Annotated walk-through: a nanobody against a bacterial acyl carrier protein

The most distinctive residue of this site is a serine, the one that in acyl carrier proteins usually carries the phosphopantetheine arm. It lies among leucines and valines, with acidic residues close by. The target is that acyl carrier protein, and the binder is a nanobody that reaches it with its three CDR loops. Every structure and every outcome below was computed; nobody measured binding, so the rankings are predictions. Residues are numbered sequentially along each chain shown.

Target sequence: MPSNAVREKIRAFLVRQFPRARVRGLTDTDALLESGVLDSLGVLELVAYLEKGFEISIADEQLVLENFQTIERIAAFVEGQLQDRSRPTSDRHDRTRFQP

Starting nanobody sequence: QVQLVESGGGLVQAGGSLRLSCVVSGSISRLKRQGWYRQAPGKQRELVAAIEIFGLLEYVDSVKGRFTISKDNAKKTVYLQMNSLKPEDTADYFCNLVRYREGIENVWGQGTQVTVSS

The predicted pose of the binder on its target:
């Protein structure tokens, strides 16, 4: 499974959607929130993009800084979700919503 | 759809305490912010306290050290503990929830009056 493809899609989205990502070179390890590339709304826009683009479901418990700090961490998170999607399970309860 | 129901307002003497509660009905997903705003007569509505994504807490300077925002996700409830109340804290207090679906959704409660007498 090509991890470069996931990272490149995420980078392209960030550069397209967020002006501060366009002004400076964005590496896979740059801290997105601390640098001001993302704010709280930007994180939610990114989550919507990831869910739709990769056909995954992101649970409320998974919206933690550790998963969204950098492109590298976001990509690793998405790759983990793609592996879980291929299992014969019912972990996908809701495509677009956190469960209460 | 999401609805917010506030409780806990009332009349209290200066130096006293109140705890406001805001129960959220309906689904809570993709939350950008949950919090409390207040509006005194003749003033603009102002942020009092909020919980942002990743649990970041915000307070207006005038309430720092006196007010504490918290939430209980199992009860879908957001609290505002207000200690050392001052007459300046007199206002209508509004629960607020901001989420992102196909755009920003901004949901408000009906407000609960807090009156602090000297």
């Amino acid at each position: 499974m090509p991890s470069n493809a996931v990272r490149e899609k995420i980078r392209a989205f960030l550069v397209r959607q967020f002006p501060r990502a366009r002004v400076r070179g964005l590496t896979d390890t740059d801290a997105l929130l601390e640098s001001g590339v993302l704010d709280s709304l930007g994180v939610l826009e990114l989550v919507a993009y990831l869910e739709k683009g990769f056909e995954i479901s992101i649970a409320d418990e998974q919206l933690v800084l550790e998963n969204f700090q950098t492109i590298e961490r976001i990509a690793a998170f998405v790759e983990g979700q793609l592996q879980d999607r291929s299992r014969p399970t019912s972990d996908r309860h809701d495509r677009t919503r956190f469960q209460p | 759809q999401v609805q917010l129901v506030e409780s806990g307002g009332g009349l209290v003497q200066a130096g006293g305490s109140l705890r406001l509660s805001c129960v959220v009905s309906g689904s809570i997903s993709r939350l950008k912010r949950q919090g409390w705003y207040r509006q005194a007569p003749g003033k603009q509505r102002e942020l009092v306290a909020a919980i942002e994504i990743f649990g970041l807490l915000e307070y207006v300077d005038s309430v720092k050290g006196r007010f504490t925002i918290s939430k209980d996700n199992a009860k879908k409830t957001v609290y505002l503990q207000m200690n050392s109340l001052k007459p300046e804290d007199t206002a209508d207090y509004f629960c607020n929830l901001v989420r992102y679906r196909e755009g920003i959704e901004n949901v408000w409660g009906q407000g609960t009056q807090v009156t602090v007498s000297s």

In the starting model, F54 in CDR2 covered the target's L33, V43, L63, V64, L65 and F68, while its neighbour I53 lay on S40, V43 and L44. In CDR1, R30 formed a salt bridge with the target's E51, and K32 rested on L44. In CDR3, Y100 met the target's L41, L44 and E45, and I104 met L41. Each variant below was built on the best design so far.

Variant 1. F54I replaced the CDR2 phenylalanine, which had covered six nonpolar target residues from L33 to F68. Scoring this swap suggested poorer predicted binding to the target. The model could not place the variant with confidence, so there were no new contacts to read. Isoleucine is also greasy but smaller and not aromatic, and it may have filled this broad patch less well.

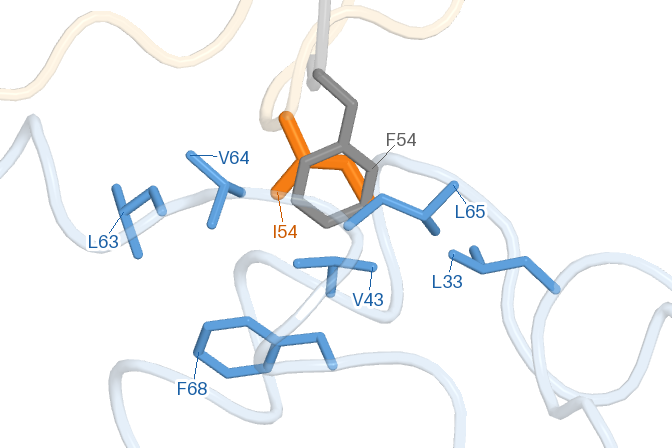
Close-up of F54I, with the old side chain in gray, the new one in orange and the target's L33, V43, L63, V64, L65 and F68 in blue. Each close-up shows one of several predicted models, with close polar atoms joined by dashes; the description keeps to bonds found in a majority of the models.

Variant 2. S29P/F54I/I104M combined the same CDR2 swap with one in CDR1, where S29 had grazed the target's R97 and F98, and one in CDR3, where I104 had rested on L41. The predicted affinity of the binder for the target fell. I54 still reached all six of F54's target residues, but M104 only grazed L41, R30 lost L44 and Y100 lost E45. Those losses may have mattered, though the three swaps cannot be separated.

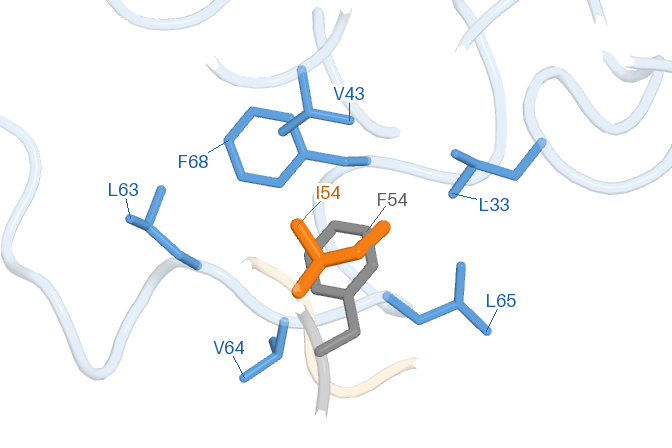
Close-up of F54I in the triple variant, with the target's L33, V43, L63, V64, L65 and F68.

Variant 3. S29T/I53Q changed the CDR1 serine that grazed the target's R97 and F98, and the CDR2 isoleucine that lay on S40, V43 and L44. The pair made the binder bind the target worse, by prediction. No trustworthy placement emerged for either new side chain. A polar glutamine is probably a poor match for V43 and L44, but the pair was not split.

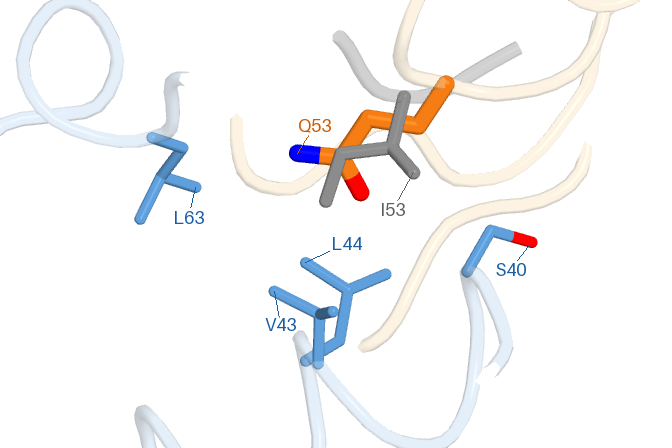
Close-up of I53Q, with the target's S40, V43, L44 and L63.

Variant 4. S27Q/F54N altered S27 in CDR1, which had only brushed the target's R97, and F54 in CDR2, with its six nonpolar target partners. Predicted binding affinity turned out lower. The variant's pose was uncertain, so its contacts say little. Asparagine is small and polar, which likely suits a greasy surface badly, although S27Q was changed alongside it.

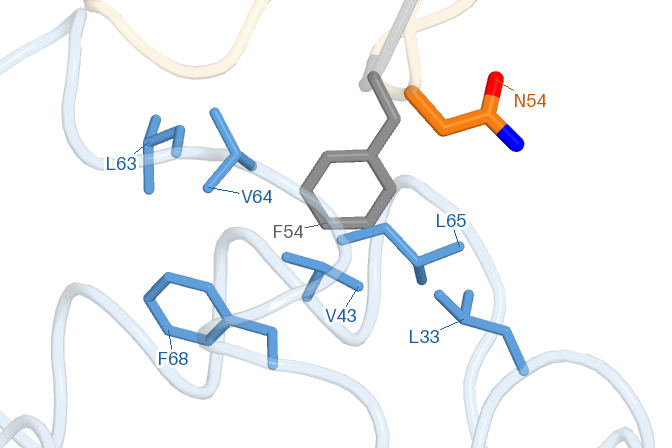
Close-up of F54N laid onto the earlier design's pose, with the target's L33, V43, L63, V64, L65 and F68.

Variant 5. R30F replaced the CDR1 arginine, which had lain on the target's L44 and V47, paired with E51 and hydrogen-bonded to the backbone of I58. This variant was predicted to bind the target less strongly than the best design so far. Its pose could not be settled. Phenylalanine has no charge with which to answer E51, which is the likeliest reason.

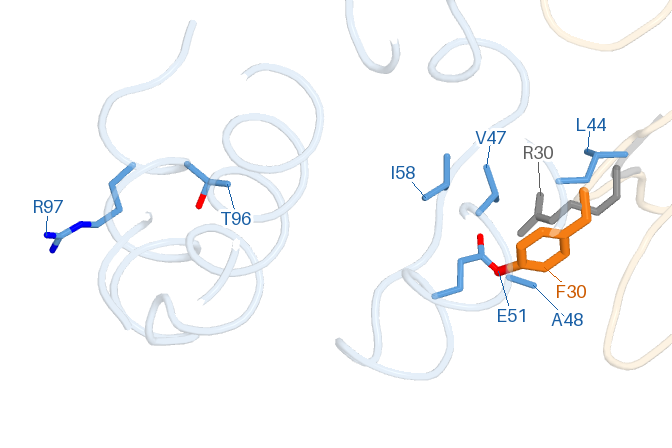
Close-up of R30F, with the target's L44, V47, A48, E51, I58, T96 and R97.

Variant 6. S29I/F54W/I104W changed all three CDRs: S29 had grazed the target's R97 and F98, F54 had covered the L33 to F68 patch, and I104 had rested on L41. Scoring the trio suggested much poorer predicted binding. None of the new side chains was placed reliably. Two bulky tryptophans may have been too large for the space, but no single swap can be blamed.

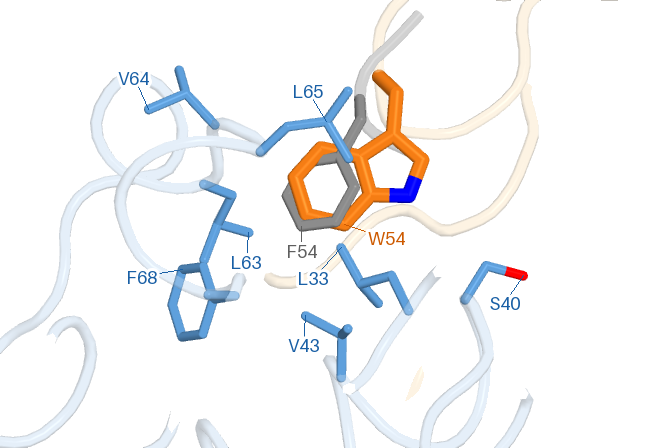
Close-up of F54W, with the target's L33, S40, V43, L63, V64, L65 and F68.

Variant 7. K32A shortened the CDR1 lysine that had rested on the target's L44. With this swap, the predicted affinity fell. The model offered no dependable pose, and the old contact was modest. Alanine has less surface to lay against L44, which may be part of the answer.

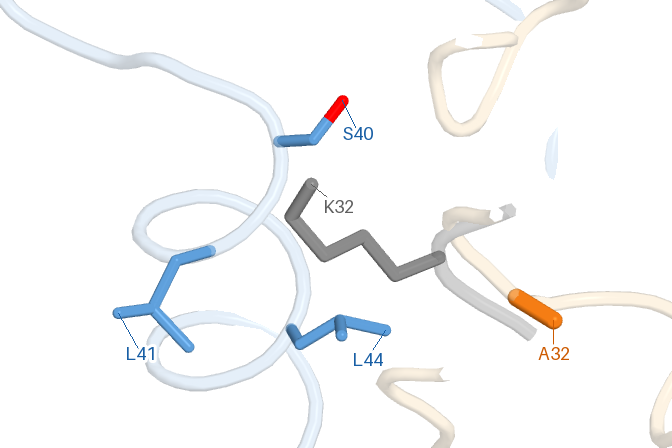
Close-up of K32A, with the target's S40, L41 and L44.

Variant 8. I53L exchanged one nonpolar CDR2 side chain for another of the same size, where isoleucine had met the target's S40, V43 and L44. The swap made the binder bind the target better, according to the model, and L53 was carried forward. It met the same three residues. Elsewhere S29 gained a hydrogen bond to the target's D60, while R30 lost V47 and K32 lost L44. Leucine's different shape may simply have suited the patch better.

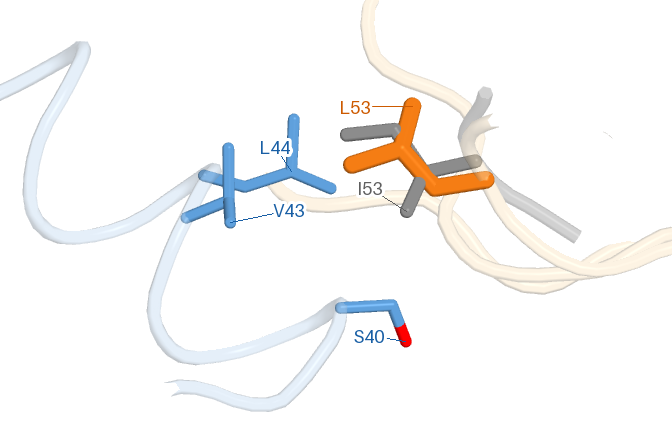
Close-up of I53L, with the target's S40, V43 and L44.

Variant 9. Y100G removed the CDR3 tyrosine side chain that had lain on the target's L41, L44 and E45. Predicted binding affinity turned out far lower. G100 merely grazed L44, and hydrogen bonds from S29 to D60 and from E52 to S40 disappeared too. Glycine has no side chain to cover the leucines, a direct enough explanation.

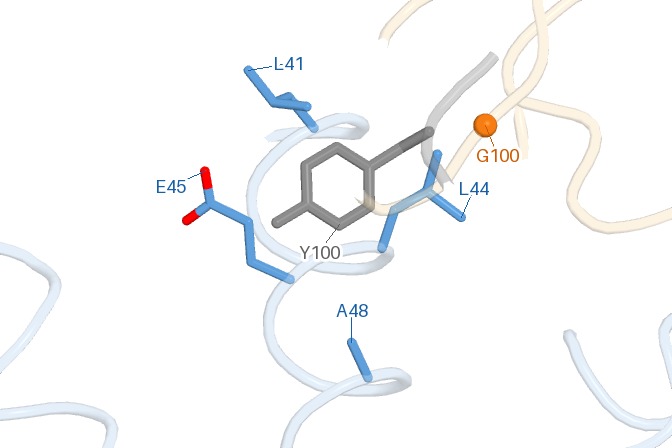
Close-up of Y100G, with the target's L41, L44, E45 and A48.

Variant 10. Y100R put a long, charged side chain in place of the same CDR3 tyrosine, which had touched the target's L41, L44 and E45. The variant was predicted to bind the target less strongly than the best design so far. R100 touched the same three residues, so the contacts do not explain the drop. The loss of an aromatic ring beside the leucines is one possibility.

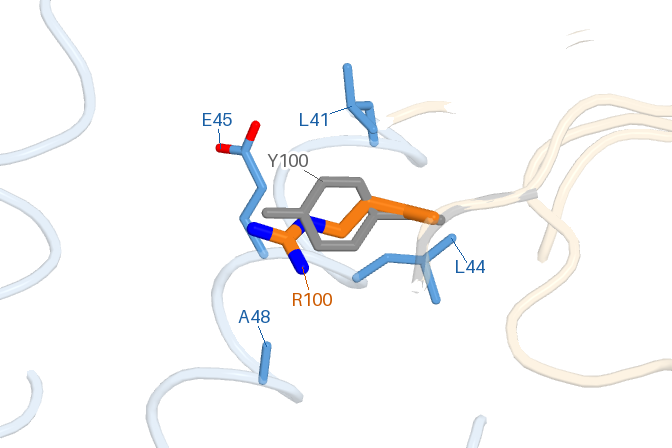
Close-up of Y100R, with the target's L41, L44, E45 and A48.

Variant 11. R30Y/L31V changed two CDR1 neighbours. In the best design so far, R30 lay on the target's L44, formed salt bridges with E51 and D60, and hydrogen-bonded to the backbone of I58; L31 only grazed L44. Scoring the pair suggested far poorer predicted binding. Neither residue was placed with confidence. Tyrosine cannot replace arginine's positive charge, a probable cause, though L31V came with it.

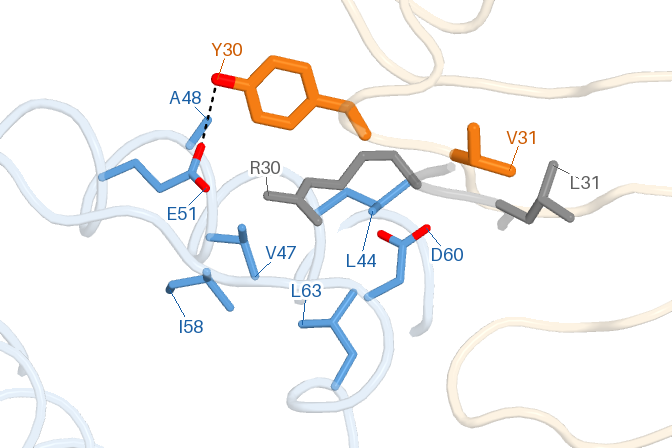
Close-up of R30Y and L31V, with the target's L44, V47, A48, E51, I58, D60 and L63.

Variant 12. S29T added a methyl group to the CDR1 serine that had hydrogen-bonded to the target's D60. With this swap, the predicted affinity stayed about where it was, and the best design so far was kept. T29 lay against D60 instead of hydrogen-bonding to it. The two small hydroxyl side chains seem close to interchangeable here.

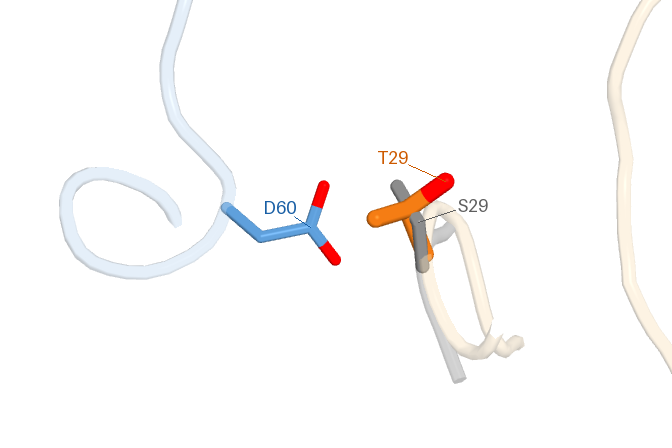
Close-up of S29T, with the target's D60.

Variant 13. R30Q/Y100L changed the CDR1 arginine, with its salt bridges to the target's E51 and D60, and the CDR3 tyrosine on L41, L44 and E45. The pair made the binder bind the target far worse, by prediction. The pose was not reliable. Glutamine is uncharged and so cannot form those salt bridges, but Y100L may have contributed as well.

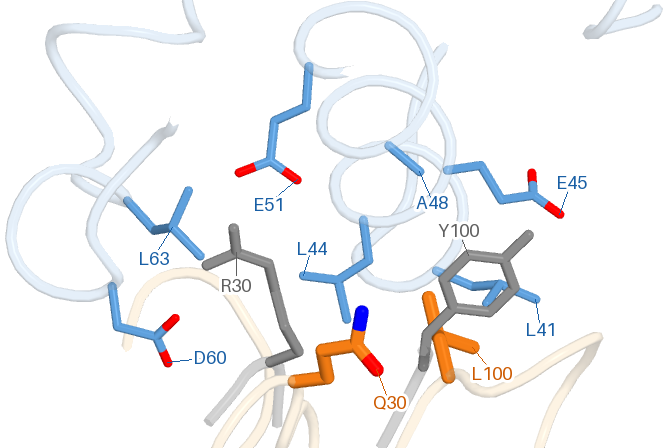
Close-up of R30Q and Y100L laid onto the earlier design's pose, with the target's L41, L44, E45, A48, E51, D60 and L63.

Variant 14. I28Y/R30K/Y100R changed I28, which had grazed the target's D60, R30, which had paired with E51 and D60, and Y100, which had lain on L41, L44 and E45. Predicted binding affinity turned out lower. The binder shifted on the target: R100 took over the salt bridges with E51 and D60, and K30 only grazed E61. Recovering those charges evidently did not make up for whatever the shift cost, and the swaps cannot be told apart.

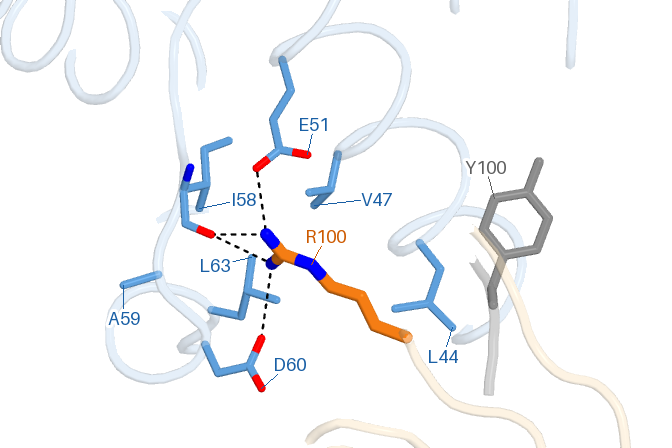
Close-up of Y100R in the triple variant, with the target's L44, V47, E51, I58, A59, D60 and L63.

Variant 15. S29T/K32A changed two CDR1 residues: S29, hydrogen-bonded to the target's D60, and K32, now lying on S40 and L41. The variant was predicted to bind the target more strongly than the best design so far, and both swaps were carried forward. T29 lay against D60, A32 kept S40 and L41, and Y100 gained A48. Since S29T alone had changed little, K32A probably helped in this context, perhaps by removing a charge beside L41, although it had not helped in the starting design.

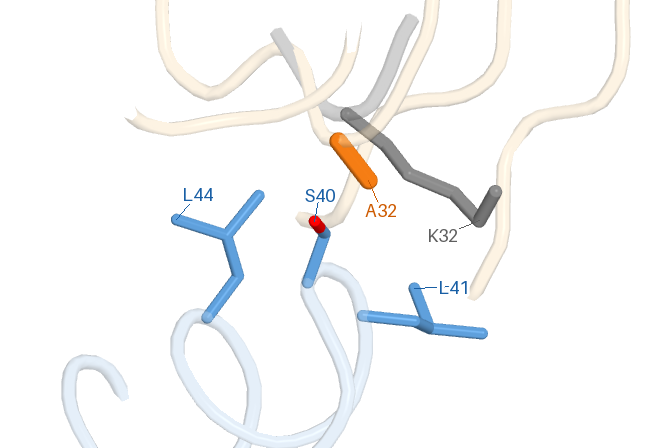
Close-up of K32A, with the target's S40, L41 and L44.

Variant 16. R30K/I104A swapped the CDR1 arginine, paired with the target's E51 and D60, for another positive residue, and trimmed the CDR3 isoleucine on L41. Scoring the pair suggested far poorer predicted binding. The model gave no firm placement for either. Lysine keeps the charge, so alanine's small size beside L41 is a suspect, but not a proven one.

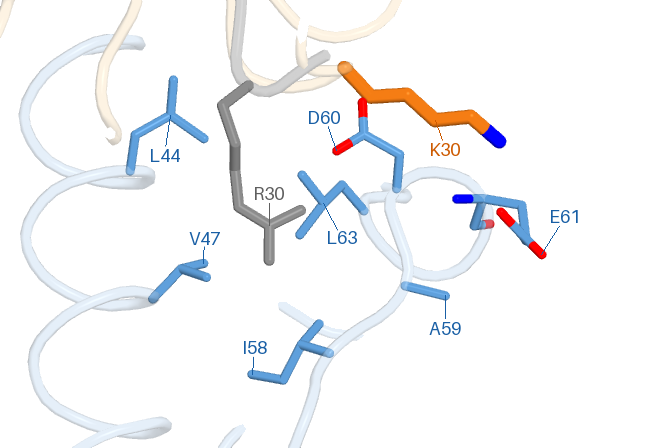
Close-up of R30K laid onto the earlier design's pose, with the target's L44, V47, I58, A59, D60, E61 and L63.

Variant 17. R30K/L31V/I104V changed R30, which had paired with the target's E51 and D60, L31, which had grazed L44, and I104, which had rested on L41. With these swaps the predicted affinity rose, and all three were carried forward. K30 kept both salt bridges and the hydrogen bond to the backbone of I58, and also lay on L44 and L63. V31 and V104 kept the old contacts. Lysine's preserved charge fits the result, but credit belongs to the trio.

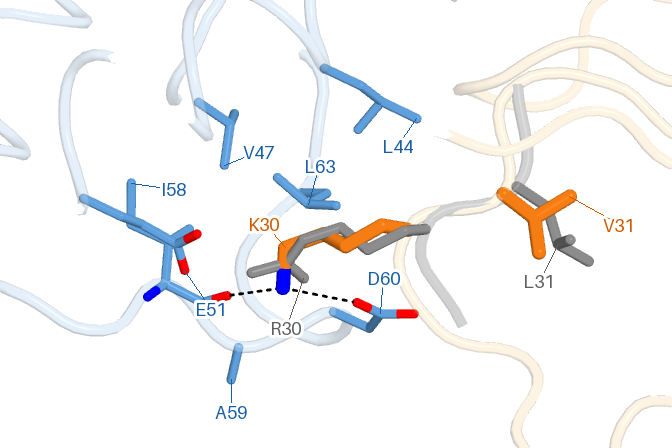
Close-up of R30K and L31V, with the target's L44, V47, E51, I58, A59, D60 and L63.

Variant 18. G55D/L56I/E102G altered two CDR2 residues and one in CDR3, none of which had held a steady contact with the target. The trio made the binder bind the target about the same, by prediction, and was not adopted. I56 grazed L33; D55 and G102 touched nothing steadily. With so little contact before or after, a small effect is unsurprising.

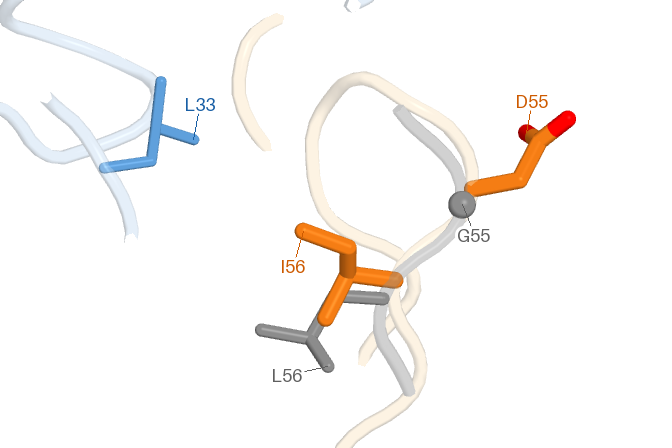
Close-up of L56I and G55D, with the target's L33.

Variant 19. I28V/R33S/G55D changed I28, which had grazed the target's D60, together with R33 and G55, which had no steady target contact. Predicted binding affinity turned out essentially unchanged, so the best design so far stood. V28 still grazed D60, and the other two remained without steady contacts, in keeping with positions at the margin of the interface.

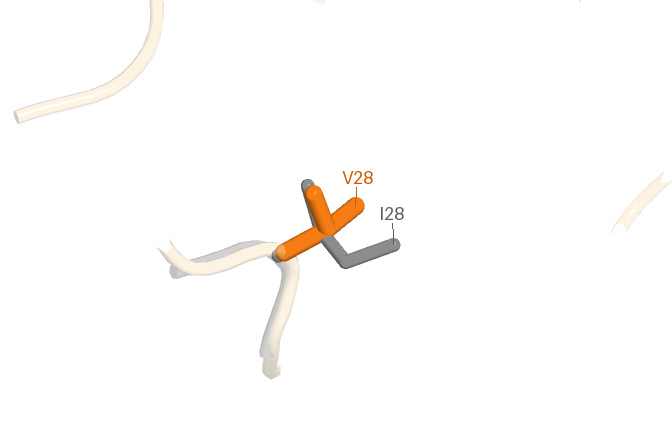
Close-up of I28V, where no target residue is close enough to be drawn.

The overall best was therefore variant 17, which carried S29T, R30K, L31V, K32A, I53L and I104V. It was predicted to bind far better than the starting design, with a confidently modelled interface.

Final nanobody sequence: QVQLVESGGGLVQAGGSLRLSCVVSGSITKVARQGWYRQAPGKQRELVAAIELFGLLEYVDSVKGRFTISKDNAKKTVYLQMNSLKPEDTADYFCNLVRYREGVENVWGQGTQVTVSS

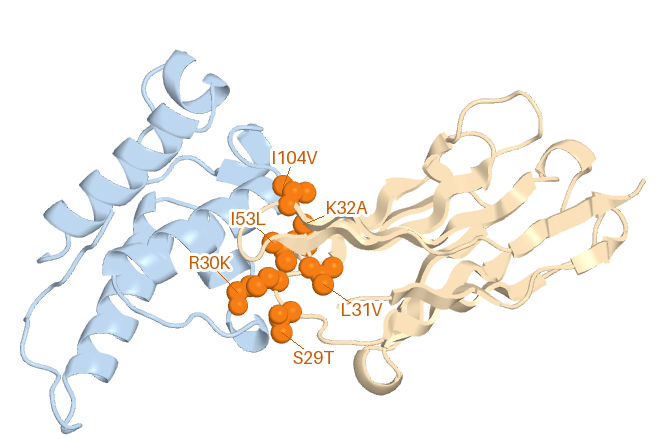
The whole final complex, with the target in pale blue, the binder in pale orange and the side chains that differ from the start as orange spheres.

What this target wants from a binder, as far as the predictions go, is a greasy centre with a positive charge at its edge. At position 54 they favor phenylalanine against the target's L33, V43, L63, V64, L65 and F68; every replacement ranked lower, though only isoleucine was tried alone. Position 53 favored leucine over isoleucine, and a variant with glutamine there did poorly. Position 100 favored tyrosine over L41, L44 and E45: glycine was far worse and arginine worse.

Position 30 favored a positive charge facing E51 and D60. Uncharged replacements all ranked lower, while lysine appeared in both poor and good combinations, so its partners matter. At position 104, valine on L41 belonged to a winning set, whereas sets with methionine, tryptophan or alanine lost; a mid-sized nonpolar residue looks sensible but was never tested alone. Alanine at 32 depended on context, and threonine at 29 was about neutral by itself. The predictions advise against polar side chains on the greasy patch, against losing the charge at 30, and against expecting much from positions such as 55 and 102 that hardly meet the target.